User: The target is a bacterial transglutaminase-like domain-containing protein.

Target sequence: MTIRRESPLDPSARSSGAAEDLSAFLKSTPFIQSDHPKIRQKLAEIITPGDPDGVKAEKLVAWVHDNLEKRPVLSVPNALETLENRVGDCNEHAVLLAAFARAAGIPAEMEAGVVYLRGRFFYHAWNVLYLRDRGGWVTADAVLGQMPADVTHIRFVRGGADRQLDLVGLIGRLKLDILEMER

Starting minibinder: GDRFRYLKVRITIDNLTIILYNDADGDYTAEVFDDDDDDDRPEIRVRADAGDGYPVPRISVYFRLADGDEVAAVVEVRYPDGSREVYRLEVRRR

Predicted starting complex, target first:
């Protein structure tokens, strides 16, 4: 594996592979309710405690992919309501996967941007998971059943609903052009 | 959906042009140009030749909206050894 860096700029931040403070990505929050008994009970049905984190993540991505009816909902995305109702679009999939991953001890966050699908760019949300057995942060898309997310995913923001407001502010300023593609 | 072997995308926001190339074999390139700069060299060029998919270096480009309409482009390179580099570029309205 060869990595080349050609930049006249020094990075504004650098880490040397020392342990990153991941505690913020493990917290239960009002929308990622990873400590709720219903979330923990369902988690125990999906994963095996002795599995490596990457295998746990694969099981969680598959479960969320297979167990939600994929359609829009009107409520604010949150994991508990998504689990109870078994319906949602990309935001609901991402918030539920984050809750399961955090409950399993896997640092997780939501990301948002666009996906190129069926000839168009669509708003899309997915996850990034910290998998110690897979070299660190790995993307996951429970809507499409992918880990990692494929080459069509373009991230513009990381974080929950308040960061998604950043994306709304960007809509009229971003232009995306496909320069090359191959199937 | 559709499966692509690779995708090369140009993302334009005000003074910045970002060229992102990814393929399914794990090769990645990100180039960030400041269009207000009077040379044609990218401000940032990062390339990773992974060859095997997972785990691969991850080149991530994302945007943060500050108060008003100020925007920053953030280029983050995550390496398999757990290290990372972060580059931050100011977006200036034209």

All structures and outcomes here come from computation rather than experiment.

What do the binder mutations I13Y and P80R do in the first round?

Reply: The pair ranks better and gives us the working design. Binder Tyr13 keeps isoleucine's packing against target Arg173 and Leu174 and adds a hydrogen bond to Arg173. In a binder loop, Pro80 lay against target Met1, whereas Arg80 hydrogen-bonds to the backbone of target Arg134 and Trp137. The new bonds probably help, though neither mutation is tested alone.

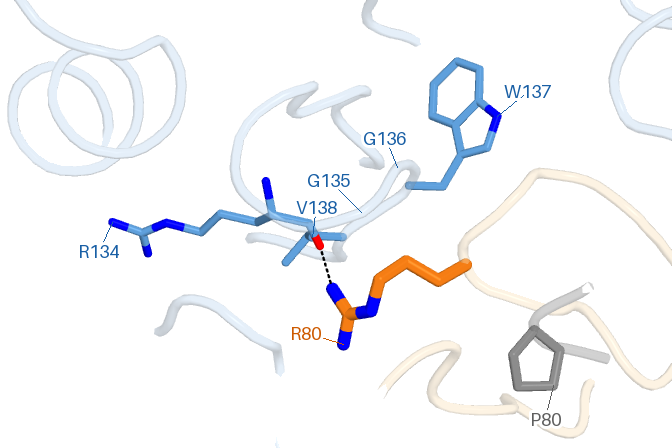
P80R near target Arg134 and Trp137, with the old binder laid onto the new pose, the old side chain gray, the new one orange and target residues blue. In every panel, a dashed line is a polar contact in that particular model; a bond that most other predictions lack is treated as absent in the text.

User: What about D2S, R10K, I11L and L20V?

Reply: Predicted binding is weaker, so they are dropped. Binder positions 2 and 10 lose their salt bridges to target Arg183 and Asp177, respectively. The binder's Leu11 no longer reaches target Leu174, and its shorter Val20 leaves target Ile154. Even conservative swaps alter the fit, but no single loss can be blamed.

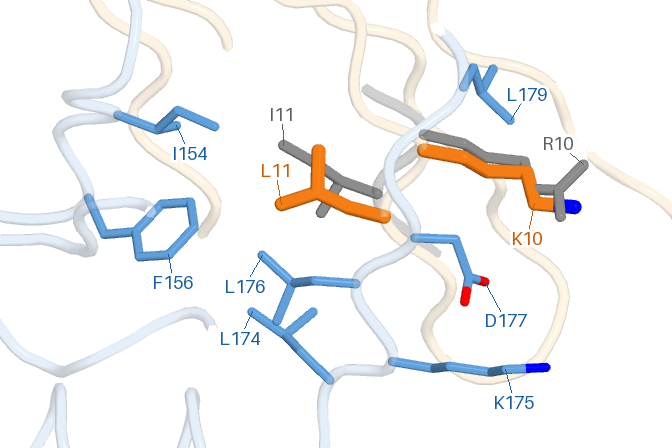
I11L and R10K beside target Leu174, Leu176 and Asp177.

User: How do E43I, I44L and R45T fare?

Reply: They rank better and join the working design. In the binder's fourth strand, Leu44 settles against target Ile3, where Ile44 only grazed target Arg5. Binder position 43 loses a backbone hydrogen bond to that arginine, and position 45 has no stable partner before or after. The added hydrophobic contact may contribute.

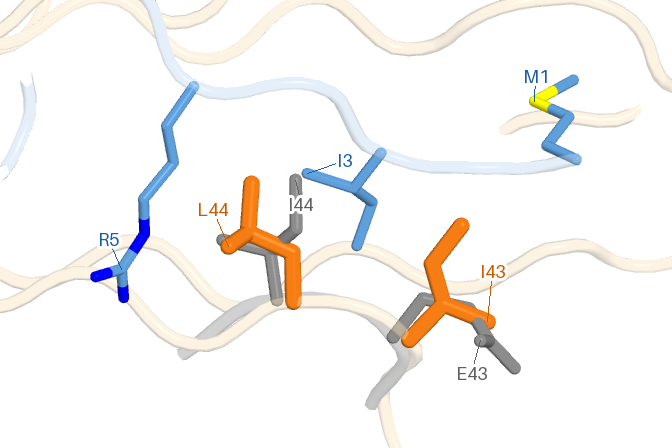
E43I and I44L with target Met1, Ile3 and Arg5.

User: And K8V, Y54R, P57L and R84S?

Reply: Predicted binding is stronger, and all four are kept. Binder Leu57 meets target Trp137 and Val138, a hydrophobic patch that proline left unused. Binder Ser84 gains backbone bonding to target Ser15, while binder Val8, a good strand former, preserves lysine's pairing with target Leu179 and Glu180. These features seem to outweigh placing binder Arg54 near the similarly charged target Arg14.

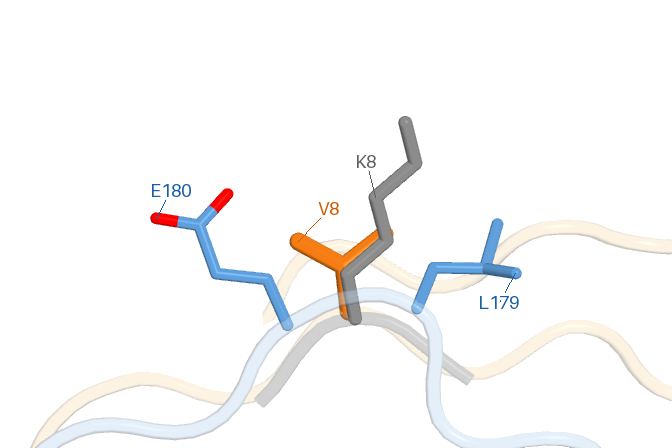
K8V alongside target Leu179 and Glu180.

User: What happens with V61W, E76W and E90Q?

Reply: This round ranks far worse, and the working design stands. Binder Trp61 gains packing on target Phe156, but binder Trp76 only brushes the target. Binder Gln90 removes a like-charge pairing with target Glu6, yet loses the backbone bond to target Arg4. Contacts also disappear at binder positions 2 to 4, so the bulky rings may disturb the wider fit.

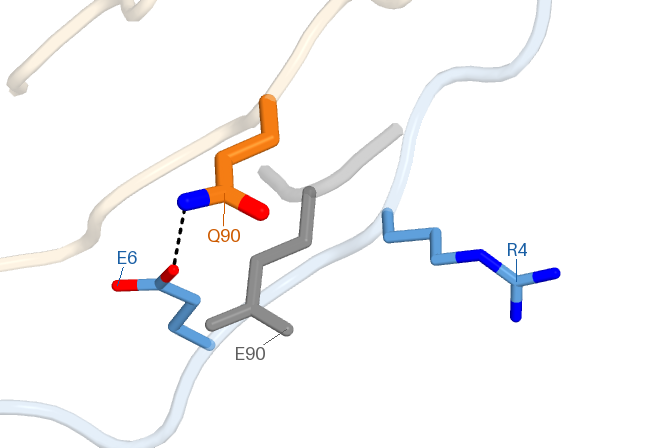
E90Q near target Arg4 and Glu6.

User: What do I43N, L57I and F63Y give?

Reply: Much weaker predicted binding, so none is kept. Binder Asn43 gives up isoleucine's contacts with target Ile3 and Arg5. Binder Ile57 holds target Trp137 but loses Val138, and binder Tyr63 holds target Leu170 and Leu174 but loses Phe156. Added polarity and altered branching plausibly suit these hydrophobic surfaces less well.

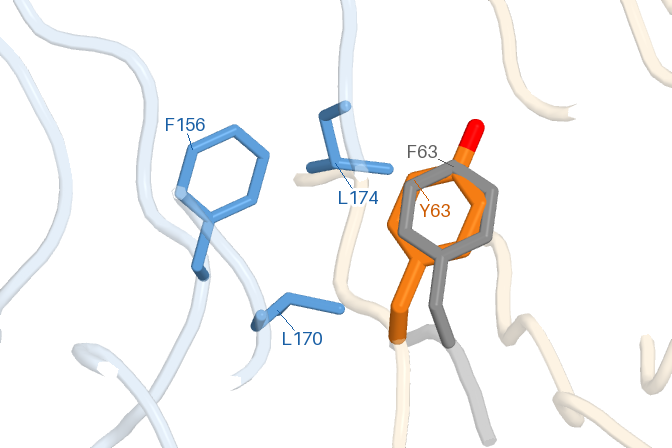
F63Y among target Phe156, Leu170 and Leu174.

User: How about R10N, D23G, Y62F and L89V?

Reply: The ranking is essentially unchanged, and the working design stays. Binder Asn10 loses the salt bridge to target Asp177 but keeps the backbone bond, suggesting that this bridge is dispensable. Binder Phe62 covers target Phe156 through Arg158 just as tyrosine does. Binder Gly23 remains peripheral, and binder Val89 lets go of target Arg5.

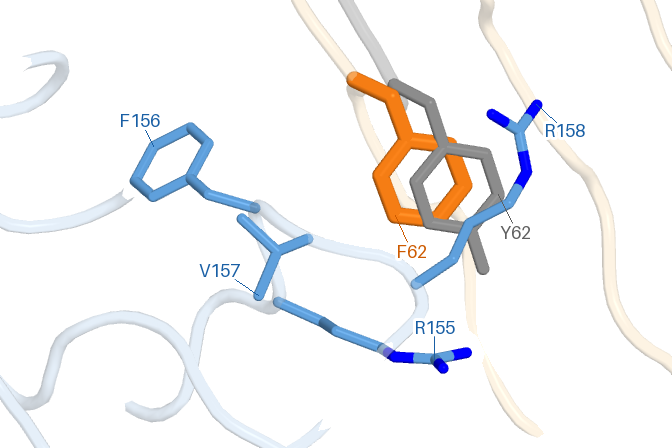
Y62F against target Arg155 through Arg158.

User: What is the effect of R5Y, D34Y and E90Y?

Reply: The three tyrosines rank far worse and are discarded. Binder Tyr5 retains arginine's backbone bond to target Glu182, binder Tyr34 reaches target Met1, and binder Tyr90 hydrogen-bonds to target Thr2 and Arg4. These local contacts don't explain the drop. Elsewhere, binder Asp2 loses its bond to target Arg183, and binder Phe4 leaves target Tyr116.

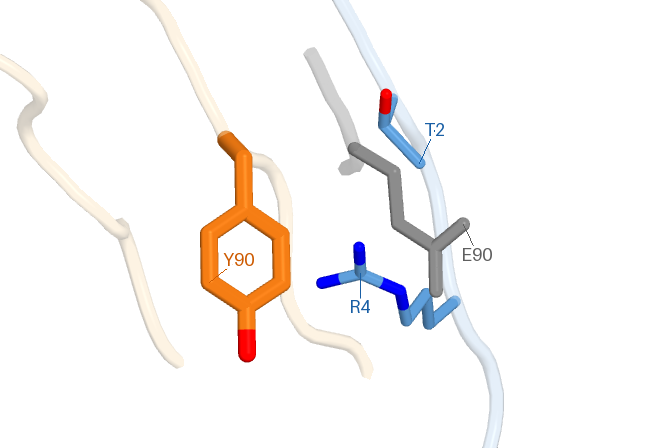
E90Y near target Thr2 and Arg4, with the old binder laid onto the new pose.

User: And Y13E, D14Q, A72V and S84Y?

Reply: They rank far worse and are set aside. The binder cannot be placed reliably, so there are no new contacts to interpret. In the working design, binder Tyr13 lies against target Leu170, Arg173 and Leu174, and binder Ser84 bonds to target Ser15. Losing the ring at one site or crowding the other could matter, but that is conjecture.

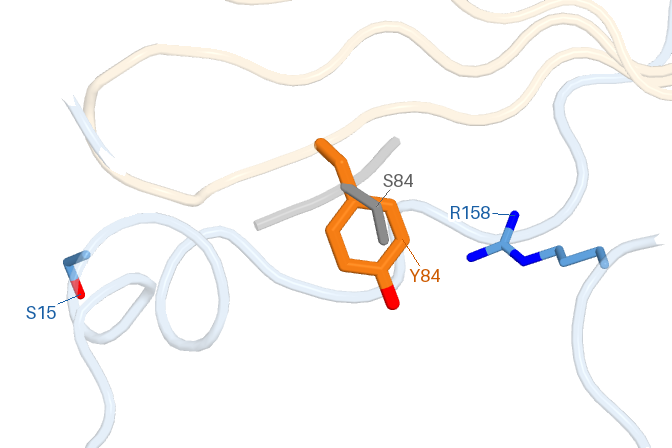
S84Y with target Ser15 and Arg158.

User: Where do R10M, A24P, G82R and E85D land?

Reply: Predicted binding is much weaker, leaving the working design as it is. Binder Met10 loses the salt bridge to target Asp177, although the asparagine variant tolerated that. Binder Pro24 gains packing on target Val151, and binder Asp85 pairs with target Arg14. The cost may instead be backbone strain from adding a proline or replacing a glycine.

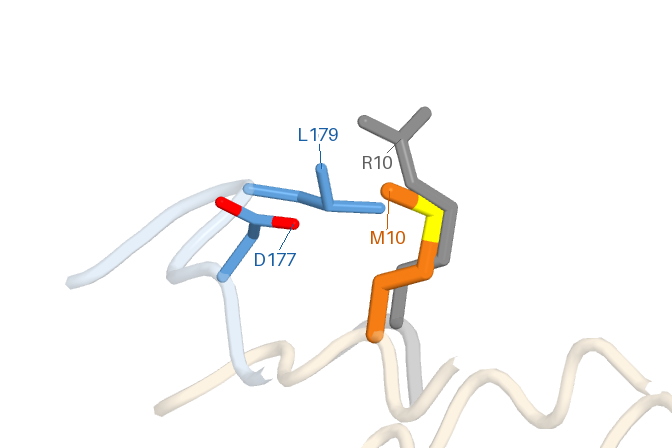
R10M beside target Asp177 and Leu179.

User: What follows from F4Y, I11M and F63A?

Reply: The design ranks far worse and is not adopted. Binder Ala63 gives up the ring's packing on target Phe156, Leu170 and Leu174, and binder Met11 also loses that Leu174 contact. Binder Tyr4 gains a hydrogen bond to target Arg183 but parts from target Tyr116 and Asp150. An underfilled hydrophobic patch is a likely contributor.

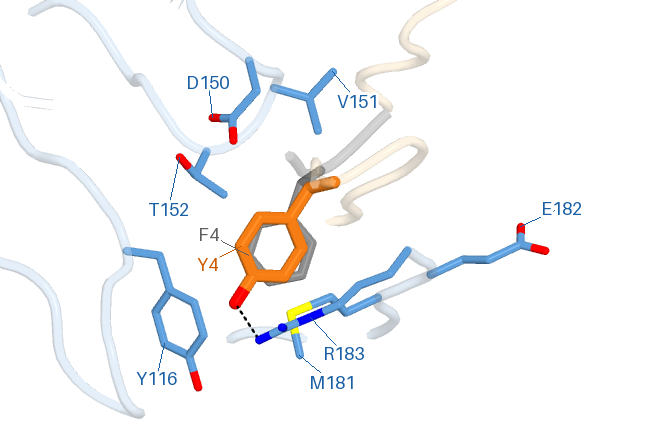
F4Y among target Tyr116, Asp150, Met181 and Arg183.

User: What about F4W, L44M, R80Y and Y87W?

Reply: Predicted binding weakens sharply, so they are rejected. Binder Trp4 still lies on target Thr152 and Met181 but loses target Tyr116 and Asp150. Binder Tyr80 lacks arginine's hydrogen bonds to target Arg134 and Trp137. Packing by binder Met44 and Trp87 on the target's first strand apparently cannot compensate.

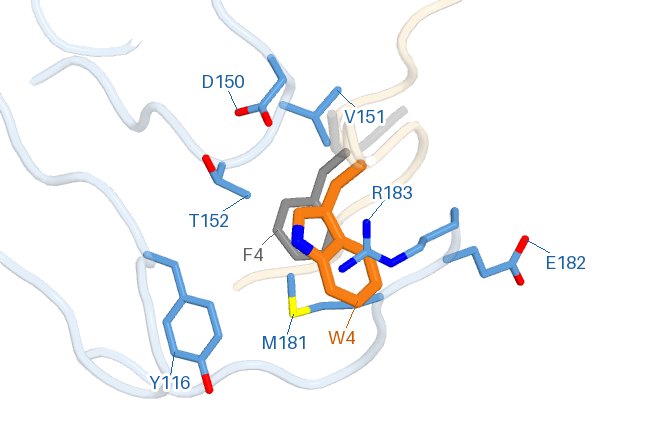
F4W among target Tyr116, Asp150, Thr152 and Met181.

User: How does a round with D2F, L57A and V61I go?

Reply: It ranks far worse, and nothing carries forward. Binder Phe2 loses aspartate's backbone bond to target Arg183 and finds no replacement. Binder Ala57 appears too short for target Trp137 and Val138, while binder Ile61 stays as marginal as valine. As with isoleucine at 57, reduced coverage of that patch accompanies the decline.

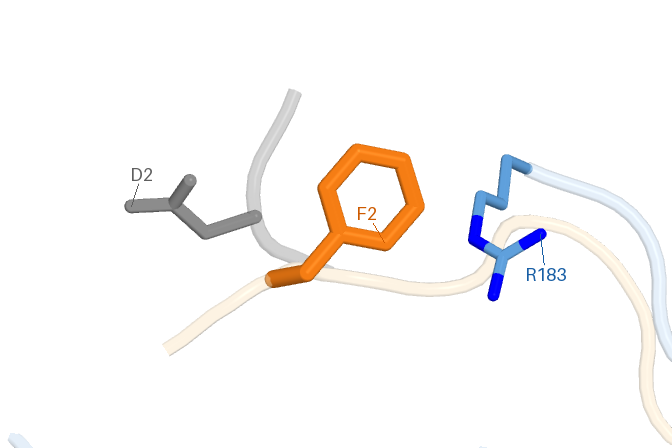
D2F next to target Arg183.

User: And R58D, L65D and E90A?

Reply: These rank better and enter the working design. Binder Asp65 trades leucine's packing on target Leu170 for a salt bridge with target Arg173. Binder Ala90 removes the negative charge near target Glu6, and its backbone pairs with target Thr2 instead of Arg4. Binder Asp58 escapes repulsion from target Arg155, but turns a salt bridge with target Glu111 into a like-charge pairing. Better overall charge matching may explain the gain, though neutral residues at 90 did not rescue earlier rounds.

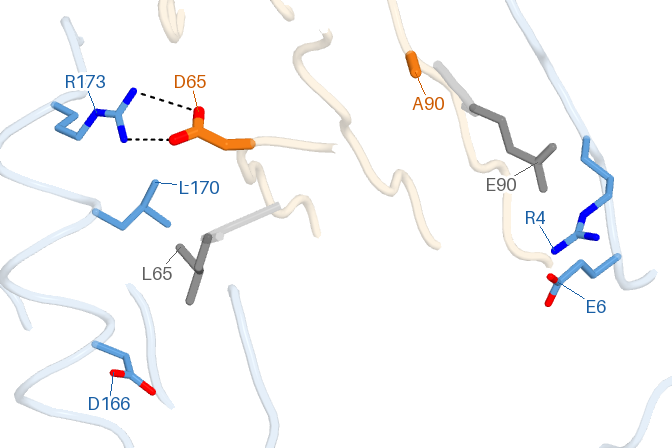
E90A and L65D with target Arg4, Glu6, Leu170 and Arg173.

User: What do F4Y, A24Y, Y79P and A90E do?

Reply: They make predicted binding much weaker and are left out. Binder Tyr4 hydrogen-bonds to target Arg183 and binder Glu90 forms a salt bridge with target Arg4, but their backbone bonds to target Asp150 and Thr2 vanish, and the binder shifts position. Binder Tyr24 adds little contact. Proline lacks a backbone NH, so Pro79 may distort the binder's sixth strand.

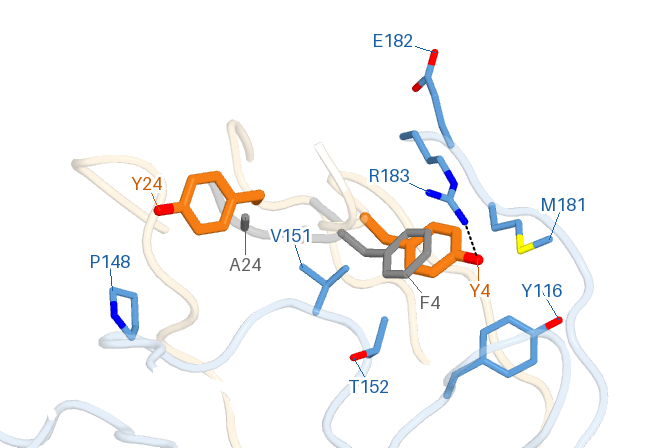
F4Y and A24Y near target Tyr116, Val151 and Arg183.

User: How do I19V and V86I compare?

Reply: Predicted binding is about the same, so the working design is retained. The smaller binder Val19 draws back from target Leu179, while binder Ile86 meets target Glu6 through a backbone bond instead of packing. Together, these small changes between branched, strand-friendly side chains seem tolerated.

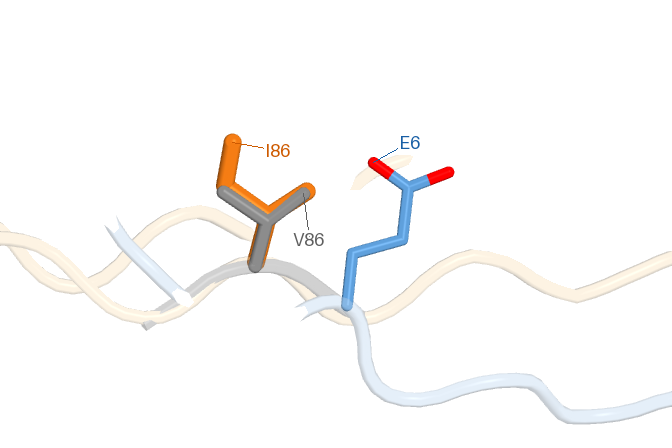
V86I beside target Glu6.

User: What happens with F4Y, I11W and G82M?

Reply: The combination ranks far worse and is dropped. Binder Trp11 adds target Val114 and Phe156 to isoleucine's contacts, binder Met82 rests on target Val128 and Trp137, and binder Tyr4 again bonds to target Arg183. However, binder Asp2 loses that arginine and binder Tyr13 leaves target Leu170. The extra bulk may gain contacts at the expense of neighboring ones.

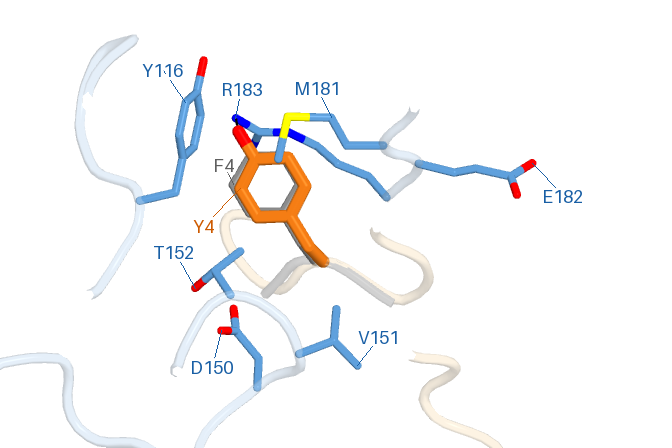
F4Y near target Asp150, Thr152, Met181 and Arg183.

User: And R3K, Y13E and Y87Q?

Reply: Predicted binding is weaker, and they are not kept. Binder Glu13 forms a salt bridge with target Arg173 but loses tyrosine's packing on that residue and target Leu170. Binder Gln87 largely releases target Arg5, and binder Lys3 bonds to the backbone of target Pro148 instead of Gly145. A new charge pair seemingly cannot replace the lost aromatic surfaces.

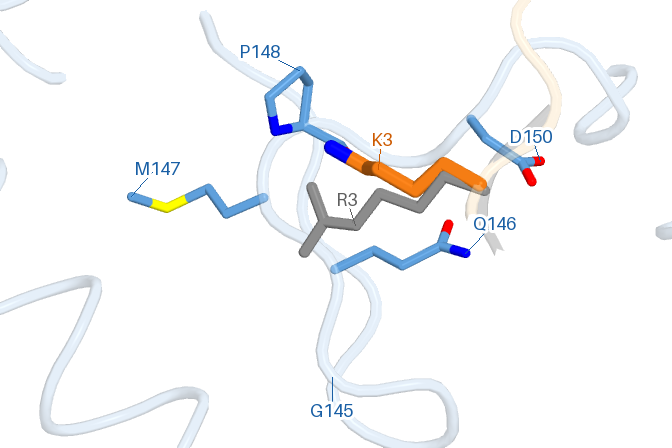
R3K near target Gly145, Gln146, Pro148 and Asp150.

User: Which design is best overall?

Reply: The working design carrying I13Y, P80R, E43I, I44L, R45T, K8V, Y54R, P57L, R84S, R58D, L65D and E90A. It ranks far better than the start, and its interface is predicted with confidence.

Final sequence: GDRFRYLVVRITYDNLTIILYNDADGDYTAEVFDDDDDDDRPILTVRADAGDGRPVLDISVYFRDADGDEVAAVVEVRYRDGSSEVYRLAVRRR

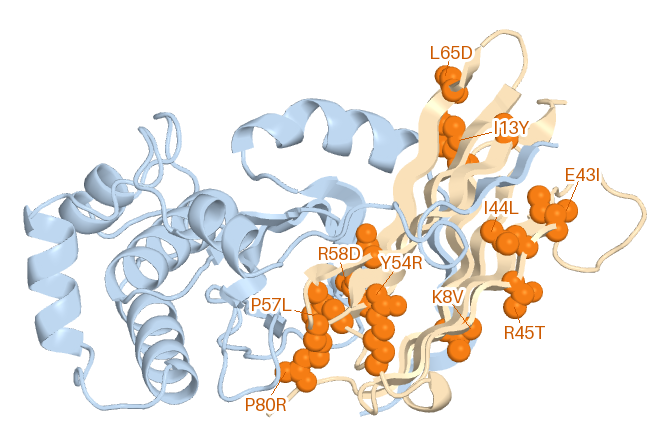
The whole final complex, with the target pale blue, the binder pale orange and side chains that differ from the start as orange spheres.

User: What does this target want from a binder?

Reply: The predictions favor backbone pairing supported by well-fitted hydrophobic side chains. The binder's first strand pairs along target Lys175 to Glu182, and its seventh with target Thr2 and Arg4.

On the binder, they favor phenylalanine at 4 against target Thr152 and Met181, isoleucine at 11 and phenylalanine at 63 near target Leu174, tyrosine at 13 across target Leu170 and Arg173, and leucine at 57 on target Trp137 and Val138. Polar support comes from binder Asp2 and Asp65 facing target Arg183 and Arg173, and from binder Arg80 bonding to the backbone of target Arg134 and Trp137. A small, neutral alanine suits binder position 90.

They disfavor larger rings at binder position 4, reshaping 11, shrinking 57 or 63, glutamate at 13 and proline at 79, and extra contacts alone do not ensure a better rank. Because every mutation comes in a group, each of these preferences remains an inference.